The target was spermidine acetyltransferase from Bacillales.

Target sequence: MRAVYLEGALVGFLVFCMKPDQDGNCWIPAVMIDEQHQGNGLGKAAMNALIQLMSSSNCTRIMIGHRPDNLAAGRLYESLGFNKVSEEGIDGEIIRLLQIS

Starting minibinder sequence: SHHVKIVRIDDKDKTPEEQAGWEAFKQGIKDYEKNEPGLTEEQIVKKLAASPETQKLLKMLIKRHFSDPSHEPKLVHAN

The two are predicted to dock like this:
């Protein structure tokens, strides 16, 4: 788990796995941001920083799940290159994959 | 132009209560692996991150490092 700082303020937490699963996928189980920082681009900035960290640790396939009704999350992850690969993950979440060459 | 920094939670300064909460989170992963062997590590971590105990820990960390004592943090999943 990692703490997210915005200009010295602690604003959220990221949970991710750098050990690939059997299919070679590195997972991001949780992205948690303080509600007062929603809608200001913080989520995108945090995800870019995380993607860069995971890529430098030899993750080439990064997976994230989100609720179908969380449209903002879906748009954010799509804009970062996370393409939908399943709508039938555990708990009915949309599963997205970012493949890094 | 957001300057975002990510820091390992193990490297963060913690009070004894916060440290106990962090150790309980790590132990919770082991307990889930033992008691629910059908769950993957990512499923276990997602369940624990959403738990009231983990949310309490994370809010304590935010509050202690906040300069505005009137702010009540509300962590929301961005996923």
């Amino acid at each position: 788990m990692r703490a997210v700082y915005l200009e010295g303020a602690l604003v959220g937490f990221l949970v991710f796995c750098m050990k690939p699963d059997q299919d070679g996928n590195c997972w991001i189980p949780a992205v948690m941001i303080d509600e007062q920082h929603q809608g200001n681009g913080l989520g995108k900035a945090a995800m870019n920083a995380l993607i860069q960290l995971m890529s430098s640790s030899n993750c080439t396939r990064i997976m994230i799940g989100h609720r179908p009704d969380n449209l903002a999350a879906g748009r954010l992850y799509e804009s970062l290159g996370f393409n939908k690969v399943s709508e039938e993950g555990i708990d009915g979440e949309i599963i997205r994959l970012l493949q890094i060459s | 132009s957001h300057h975002v920094k990510i820091v390992r939670i193990d490297d963060k300064d913690k009070t004894p209560e916060e440290q106990a909460g962090w150790e309980a989170f790590k132990q919770g992963i082991k307990d889930y692996e033992k008691n629910e062997p059908g769950l993957t590590e990512e499923q276990i971590v997602k369940k624990l991150a959403a738990s009231p105990e983990t949310q309490k820990l994370l809010k304590m960390l935010i509050k202690r490092h906040f300069s505005d004592p009137s702010h009540e943090p509300k962590l929301v999943h961005a996923n």

Every structure here was computed rather than measured, and every effect on binding is a prediction drawn from how a model rated the interface.

The first trial was I9L, in a binder loop where isoleucine touched the target's M1 and F13 and made a backbone hydrogen bond with M1. The variant came out about level in the prediction, so the starting design remained the current lead. Leucine held on to M1 but lost F13, a contact that apparently mattered little.

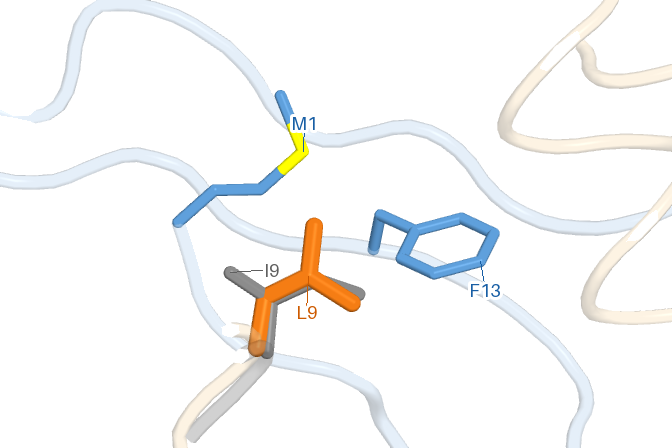
I9L beside target M1 and F13, with the old side chain in gray, the new one in orange and target residues in blue. The close-ups each come from a single predicted structure, whose polar contacts are dashed; the text follows the consensus of the predictions, so the two can differ.

Next came V45L, in the binder's second helix, where valine rested against the target's V15 and P29. This design was far superior by the score and became the current lead. Leucine touched the same residues, while binder K74 lost a hydrogen bond to target D34. With no new partner to explain the gain, a reasonable inference is that the longer side chain filled this hydrophobic patch more snugly.

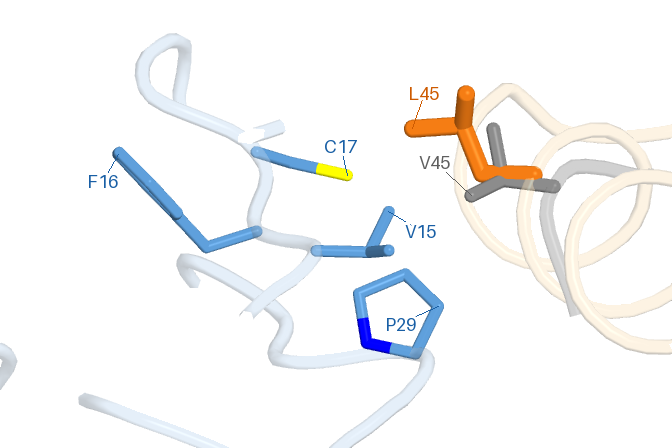
V45L with target V15, F16, C17 and P29.

With L45 in place, V76R changed a valine in the binder's second strand that paired with the backbone of target I33 and leaned on E35. The score hardly moved, and valine stayed. Arginine kept the pairing but left target E35, which also lost its salt bridge to binder K74. The backbone probably mattered more here than the side chain.

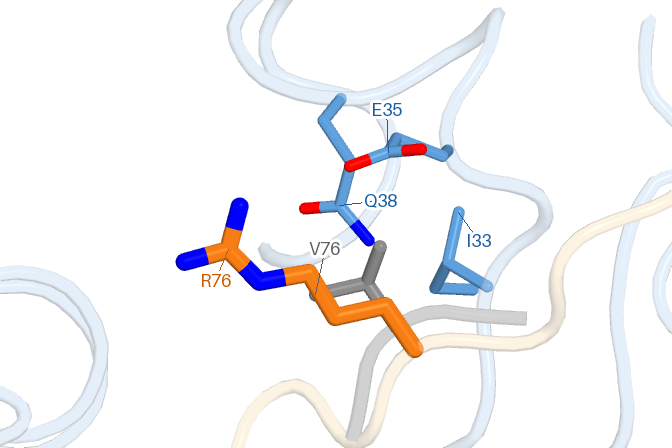
V76R with target I33, E35 and Q38.

The fourth trial combined K5W and L75M. In the binder's first strand, K5 paired with the backbone of target Y5; in the second, L75 lay against target F13, M32 and I33. The pair came out far behind in the prediction and was dropped. The model could not place the binder reliably, so there were no new contacts to interpret, and this trial could not separate the two mutations.

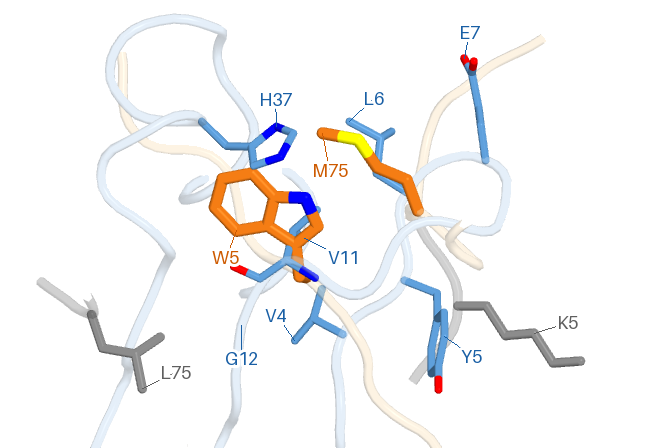
K5W and L75M laid onto the earlier design's pose, with target residues including Y5, E7, V11 and H37.

K5I then changed only the lysine that paired with target Y5. It was far inferior by the score, again with an uncertain placement, and K5 stayed. This suggests that losing lysine could have sufficed to sink the previous pair. A backbone bond does not explain the result, since isoleucine usually suits strands; perhaps a charged side chain helped set which way this strand faced.

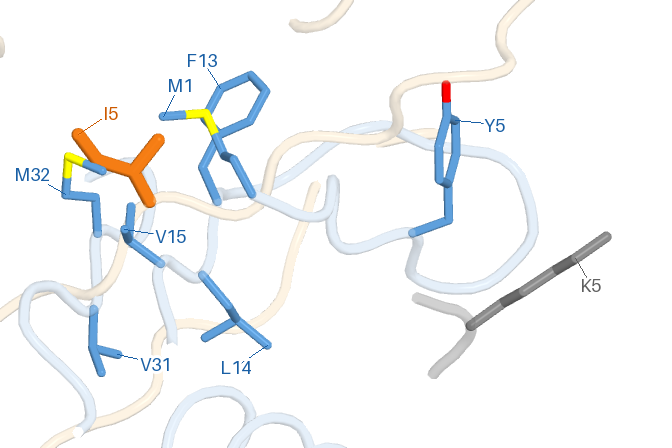
K5I laid onto the earlier design's pose, with target residues including M1, Y5, F13 and M32.

Back in the binder's second helix, E42F replaced a glutamate lying against target W27 and P29. The prediction was essentially a tie, and the current lead stood. Phenylalanine kept both neighbors and also reached target I28, so extra hydrophobic bulk seemed to offer little here.

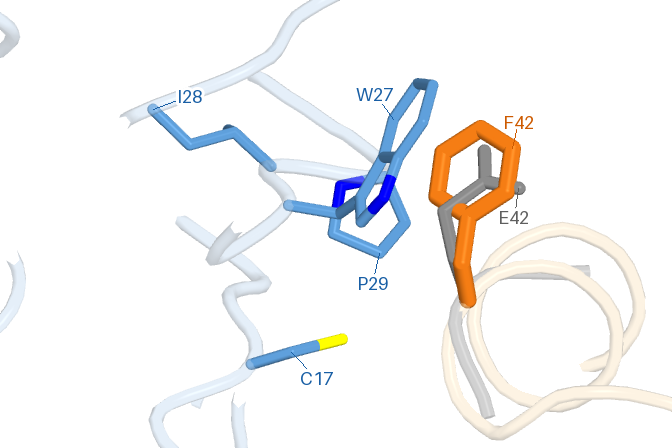
E42F with target C17, W27, I28 and P29.

The seventh trial paired R8E with I9V. Binder R8, ending the first strand, touched target R2, while I9 touched target M1, A3 and F13. Together they scored about the same as the current lead, and neither was kept. Glutamate formed a salt bridge with target R2, valine traded A3 for R2, and binder I6 gained contacts with target R2 and L50. Pairing opposite charges brought no net benefit, possibly because water competes for such surface bridges.

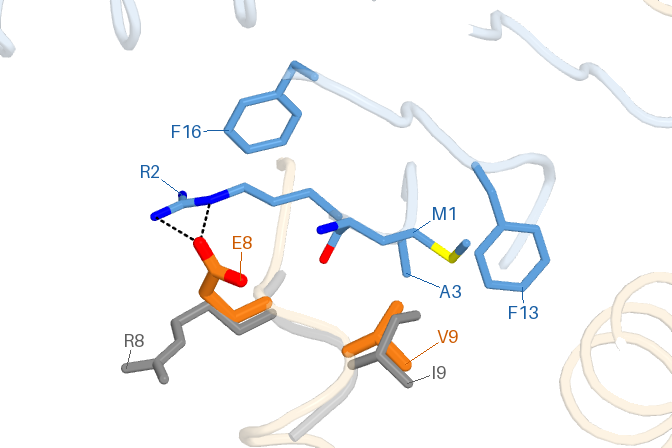
R8E and I9V with target M1, R2, A3 and F13.

Another pair followed, K12I and E42A. The binder's loop residue K12 hydrogen-bonded to target Y5, and E42 still lay against target W27 and P29. This variant came out ahead in the prediction, and both mutations entered the current lead. Isoleucine now rested on Y5, while alanine retained only W27. Among other shifts, binder V4 reached target A46 and binder I6 reached L50, while binder I9 lost its backbone bond to M1. Nonpolar contact with the tyrosine ring may have helped, as may removing a charge beside tryptophan, but neither mutation was tested alone.

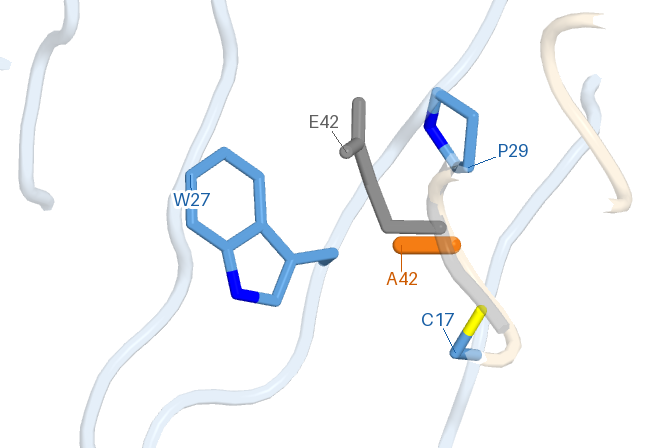
E42A with target C17, W27 and P29.

F66G removed a ring that touched target Q36 and H37 from the loop after the binder's third helix. The result was superior by the score and became the current lead. Glycine only grazed target A9 and L10, and binder H71 lost its hydrogen bond to target Q36. Those contacts do not explain the gain; glycine may have allowed an easier turn out of the helix.

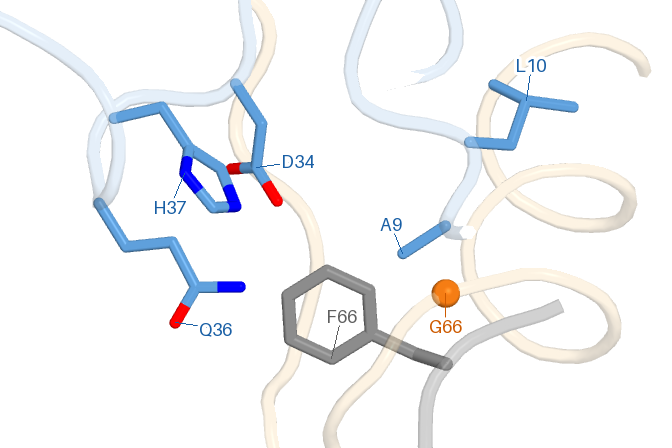
F66G with target A9, L10, Q36 and H37.

The tenth trial, I9M, revisited the binder isoleucine that now touched target M1, R2, A3 and F13. It finished roughly even and was not carried forward. Methionine kept only M1 and F13. Taken with leucine and valine, this suggested a position tolerant of several hydrophobic shapes.

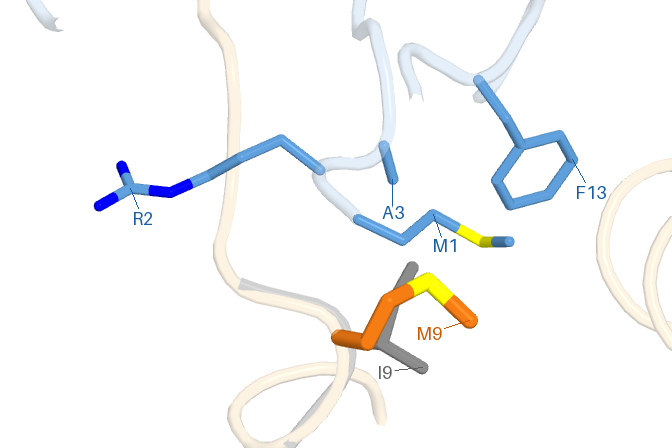
I9M with target M1, R2, A3 and F13.

In the binder's first strand, I6L altered a residue that faced A49, L50 and L53 on a target helix and hydrogen-bonded through its backbone to target R2. Neither version pulled ahead, so isoleucine remained. Leucine touched target R2, V4, L14, A49 and L50, but gave up L53 and the hydrogen bond, and binder H3 lost its pairing with target E7. Gains and losses plausibly canceled.

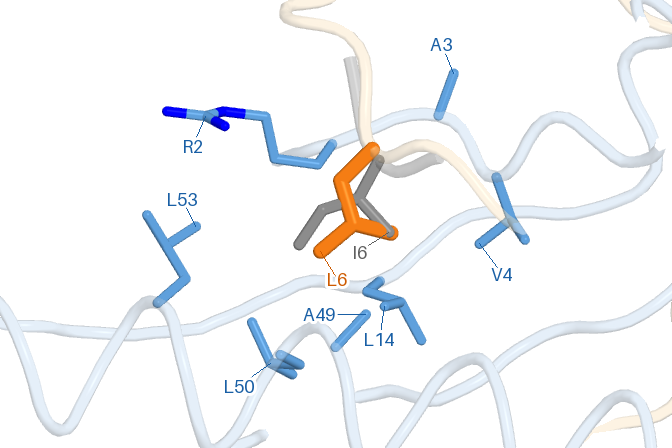
I6L with target R2, V4, L14, A49, L50 and L53.

H71R changed a binder loop histidine that hydrogen-bonded to target D34 and touched Q36. By the score it was a draw, and the current lead held. Arginine made a salt bridge with D34 and a hydrogen bond with Q36, while binder K74 lost its bond to D34. One polar arrangement seemed about as good as the other.

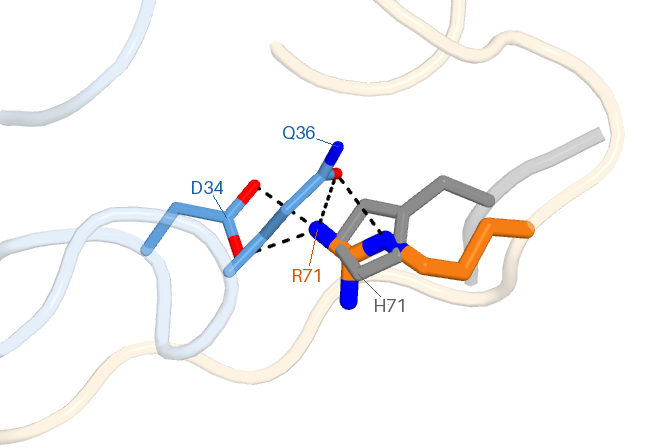
H71R with target D34 and Q36.

The thirteenth trial joined F25R and L75I. From the binder's first helix, F25 touched target M1; from the second strand, L75 touched target F13 and M32. The prediction showed little difference, and both mutations were set aside. Arginine still reached M1, perhaps through the nonpolar stretch of its side chain, and isoleucine kept only M32. Binder L58 lost target M1 while binder A49 gained M32, which may have offered some compensation.

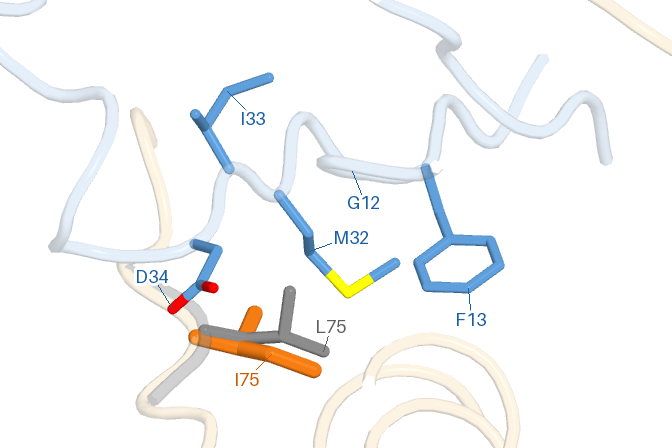
L75I with target F13, M32, I33 and D34.

Near the binder's amino terminus, H2F replaced a histidine that touched target A45 and hydrogen-bonded to the backbone of N40. The two designs were comparable by the score, and histidine stayed. Phenylalanine lay against target L6, N40, G41 and A45, so broader packing probably made up for the lost bond.

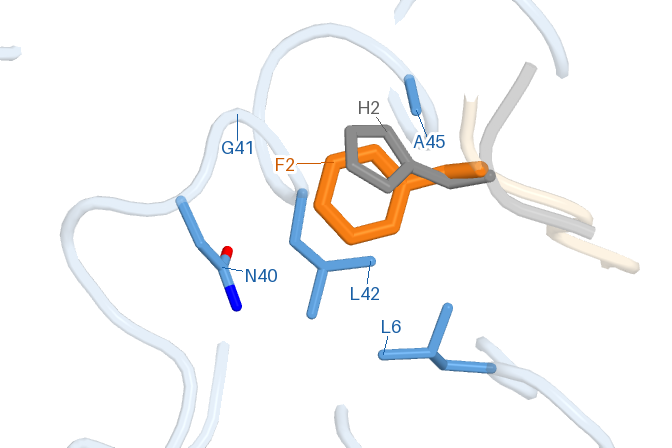
H2F with target L6, N40, G41 and A45.

R8F put an aromatic ring where the binder's first-strand arginine touched target R2. It came out behind in the prediction and was not kept. Phenylalanine still touched R2, while binder I9 lost target R2 and A3 and regained its backbone bond with M1. Since glutamate had been tolerated here alongside I9V, this position may prefer a polar side chain of either charge.

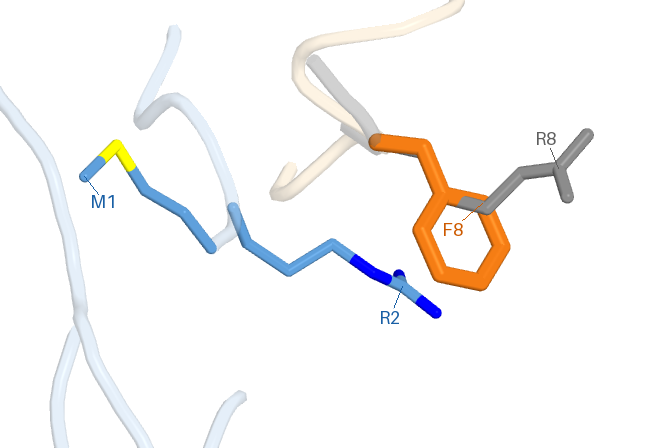
R8F with target M1 and R2.

In the binder's third helix, L58M changed a leucine nestled among target M1, F13 and M32. The score was much the same, leaving the current lead in place. Methionine reached the same partners, although binder L75 lost F13 and binder K46 gained target P29. A hydrophobic side chain of similar size apparently did the same job.

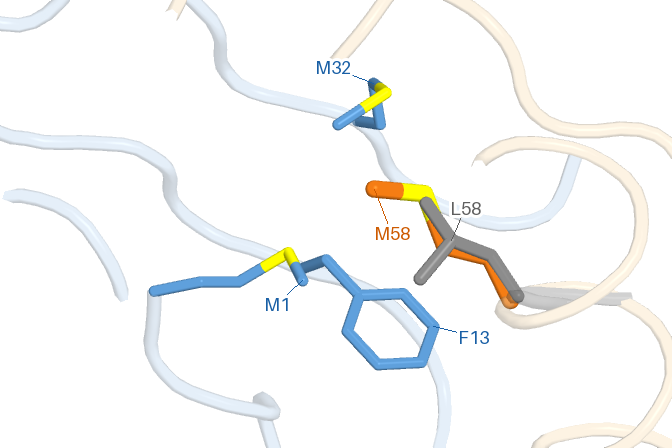
L58M with target M1, F13 and M32.

V76W enlarged the binder valine that paired with target I33 and touched E35 and Q38. This variant ran level in the prediction and was not adopted. Tryptophan preserved the pairing and lay against target I33, Q38, A72 and A73, but binder H71 and K74 lost their hydrogen bonds to target D34. As with arginine, the retained backbone pairing seemed to count most.

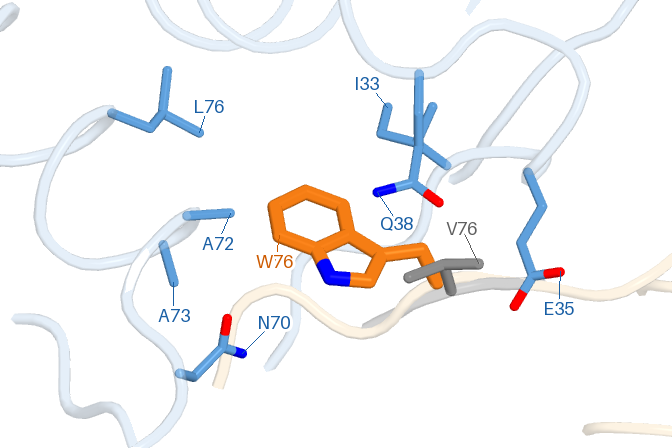
V76W with target I33, E35, Q38, A72 and A73.

The best design overall was therefore the one from the ninth trial, carrying K12I, E42A, V45L and F66G. It came out far ahead of the start, with a confidently predicted interface.

Final sequence: SHHVKIVRIDDIDKTPEEQAGWEAFKQGIKDYEKNEPGLTEAQILKKLAASPETQKLLKMLIKRHGSDPSHEPKLVHAN

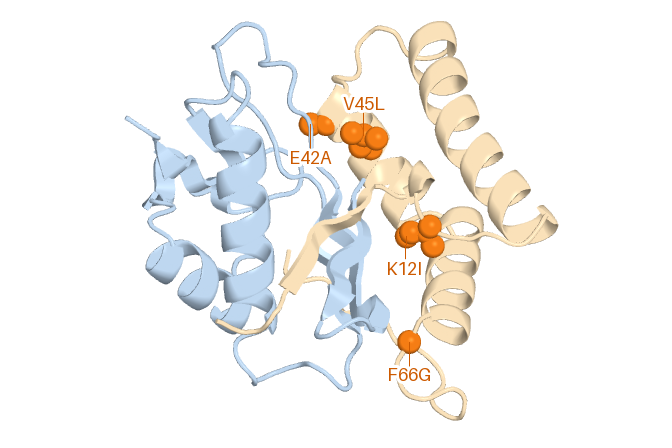
The final complex, with the target in pale blue, the binder in pale orange and side chains that differ from the start as orange spheres.

So what does this target want from a binder? The predictions favored two stretches of backbone pairing, with binder residues 3, 5 and 7 along target E7, Y5 and A3, and residues 74, 76 and 78 along target E35, I33 and V31. Hydrophobic binder residues, including I9, L58, L61, I62 and L75, covered the target surface around M1, F13 and M32, and the conservative swaps tried at 9 and 58 changed little.

The clearest preferences were for leucine at binder position 45, against target V15 and P29, and for glycine over phenylalanine at 66. Isoleucine at 12 and alanine at 42 were favored as a pair. The predictions argued against replacing binder K5 with a hydrophobic residue or R8 with phenylalanine. Variants that added salt bridges at 8 or 71, or large rings at 2, 42 or 76, brought no clear gain in predicted binding.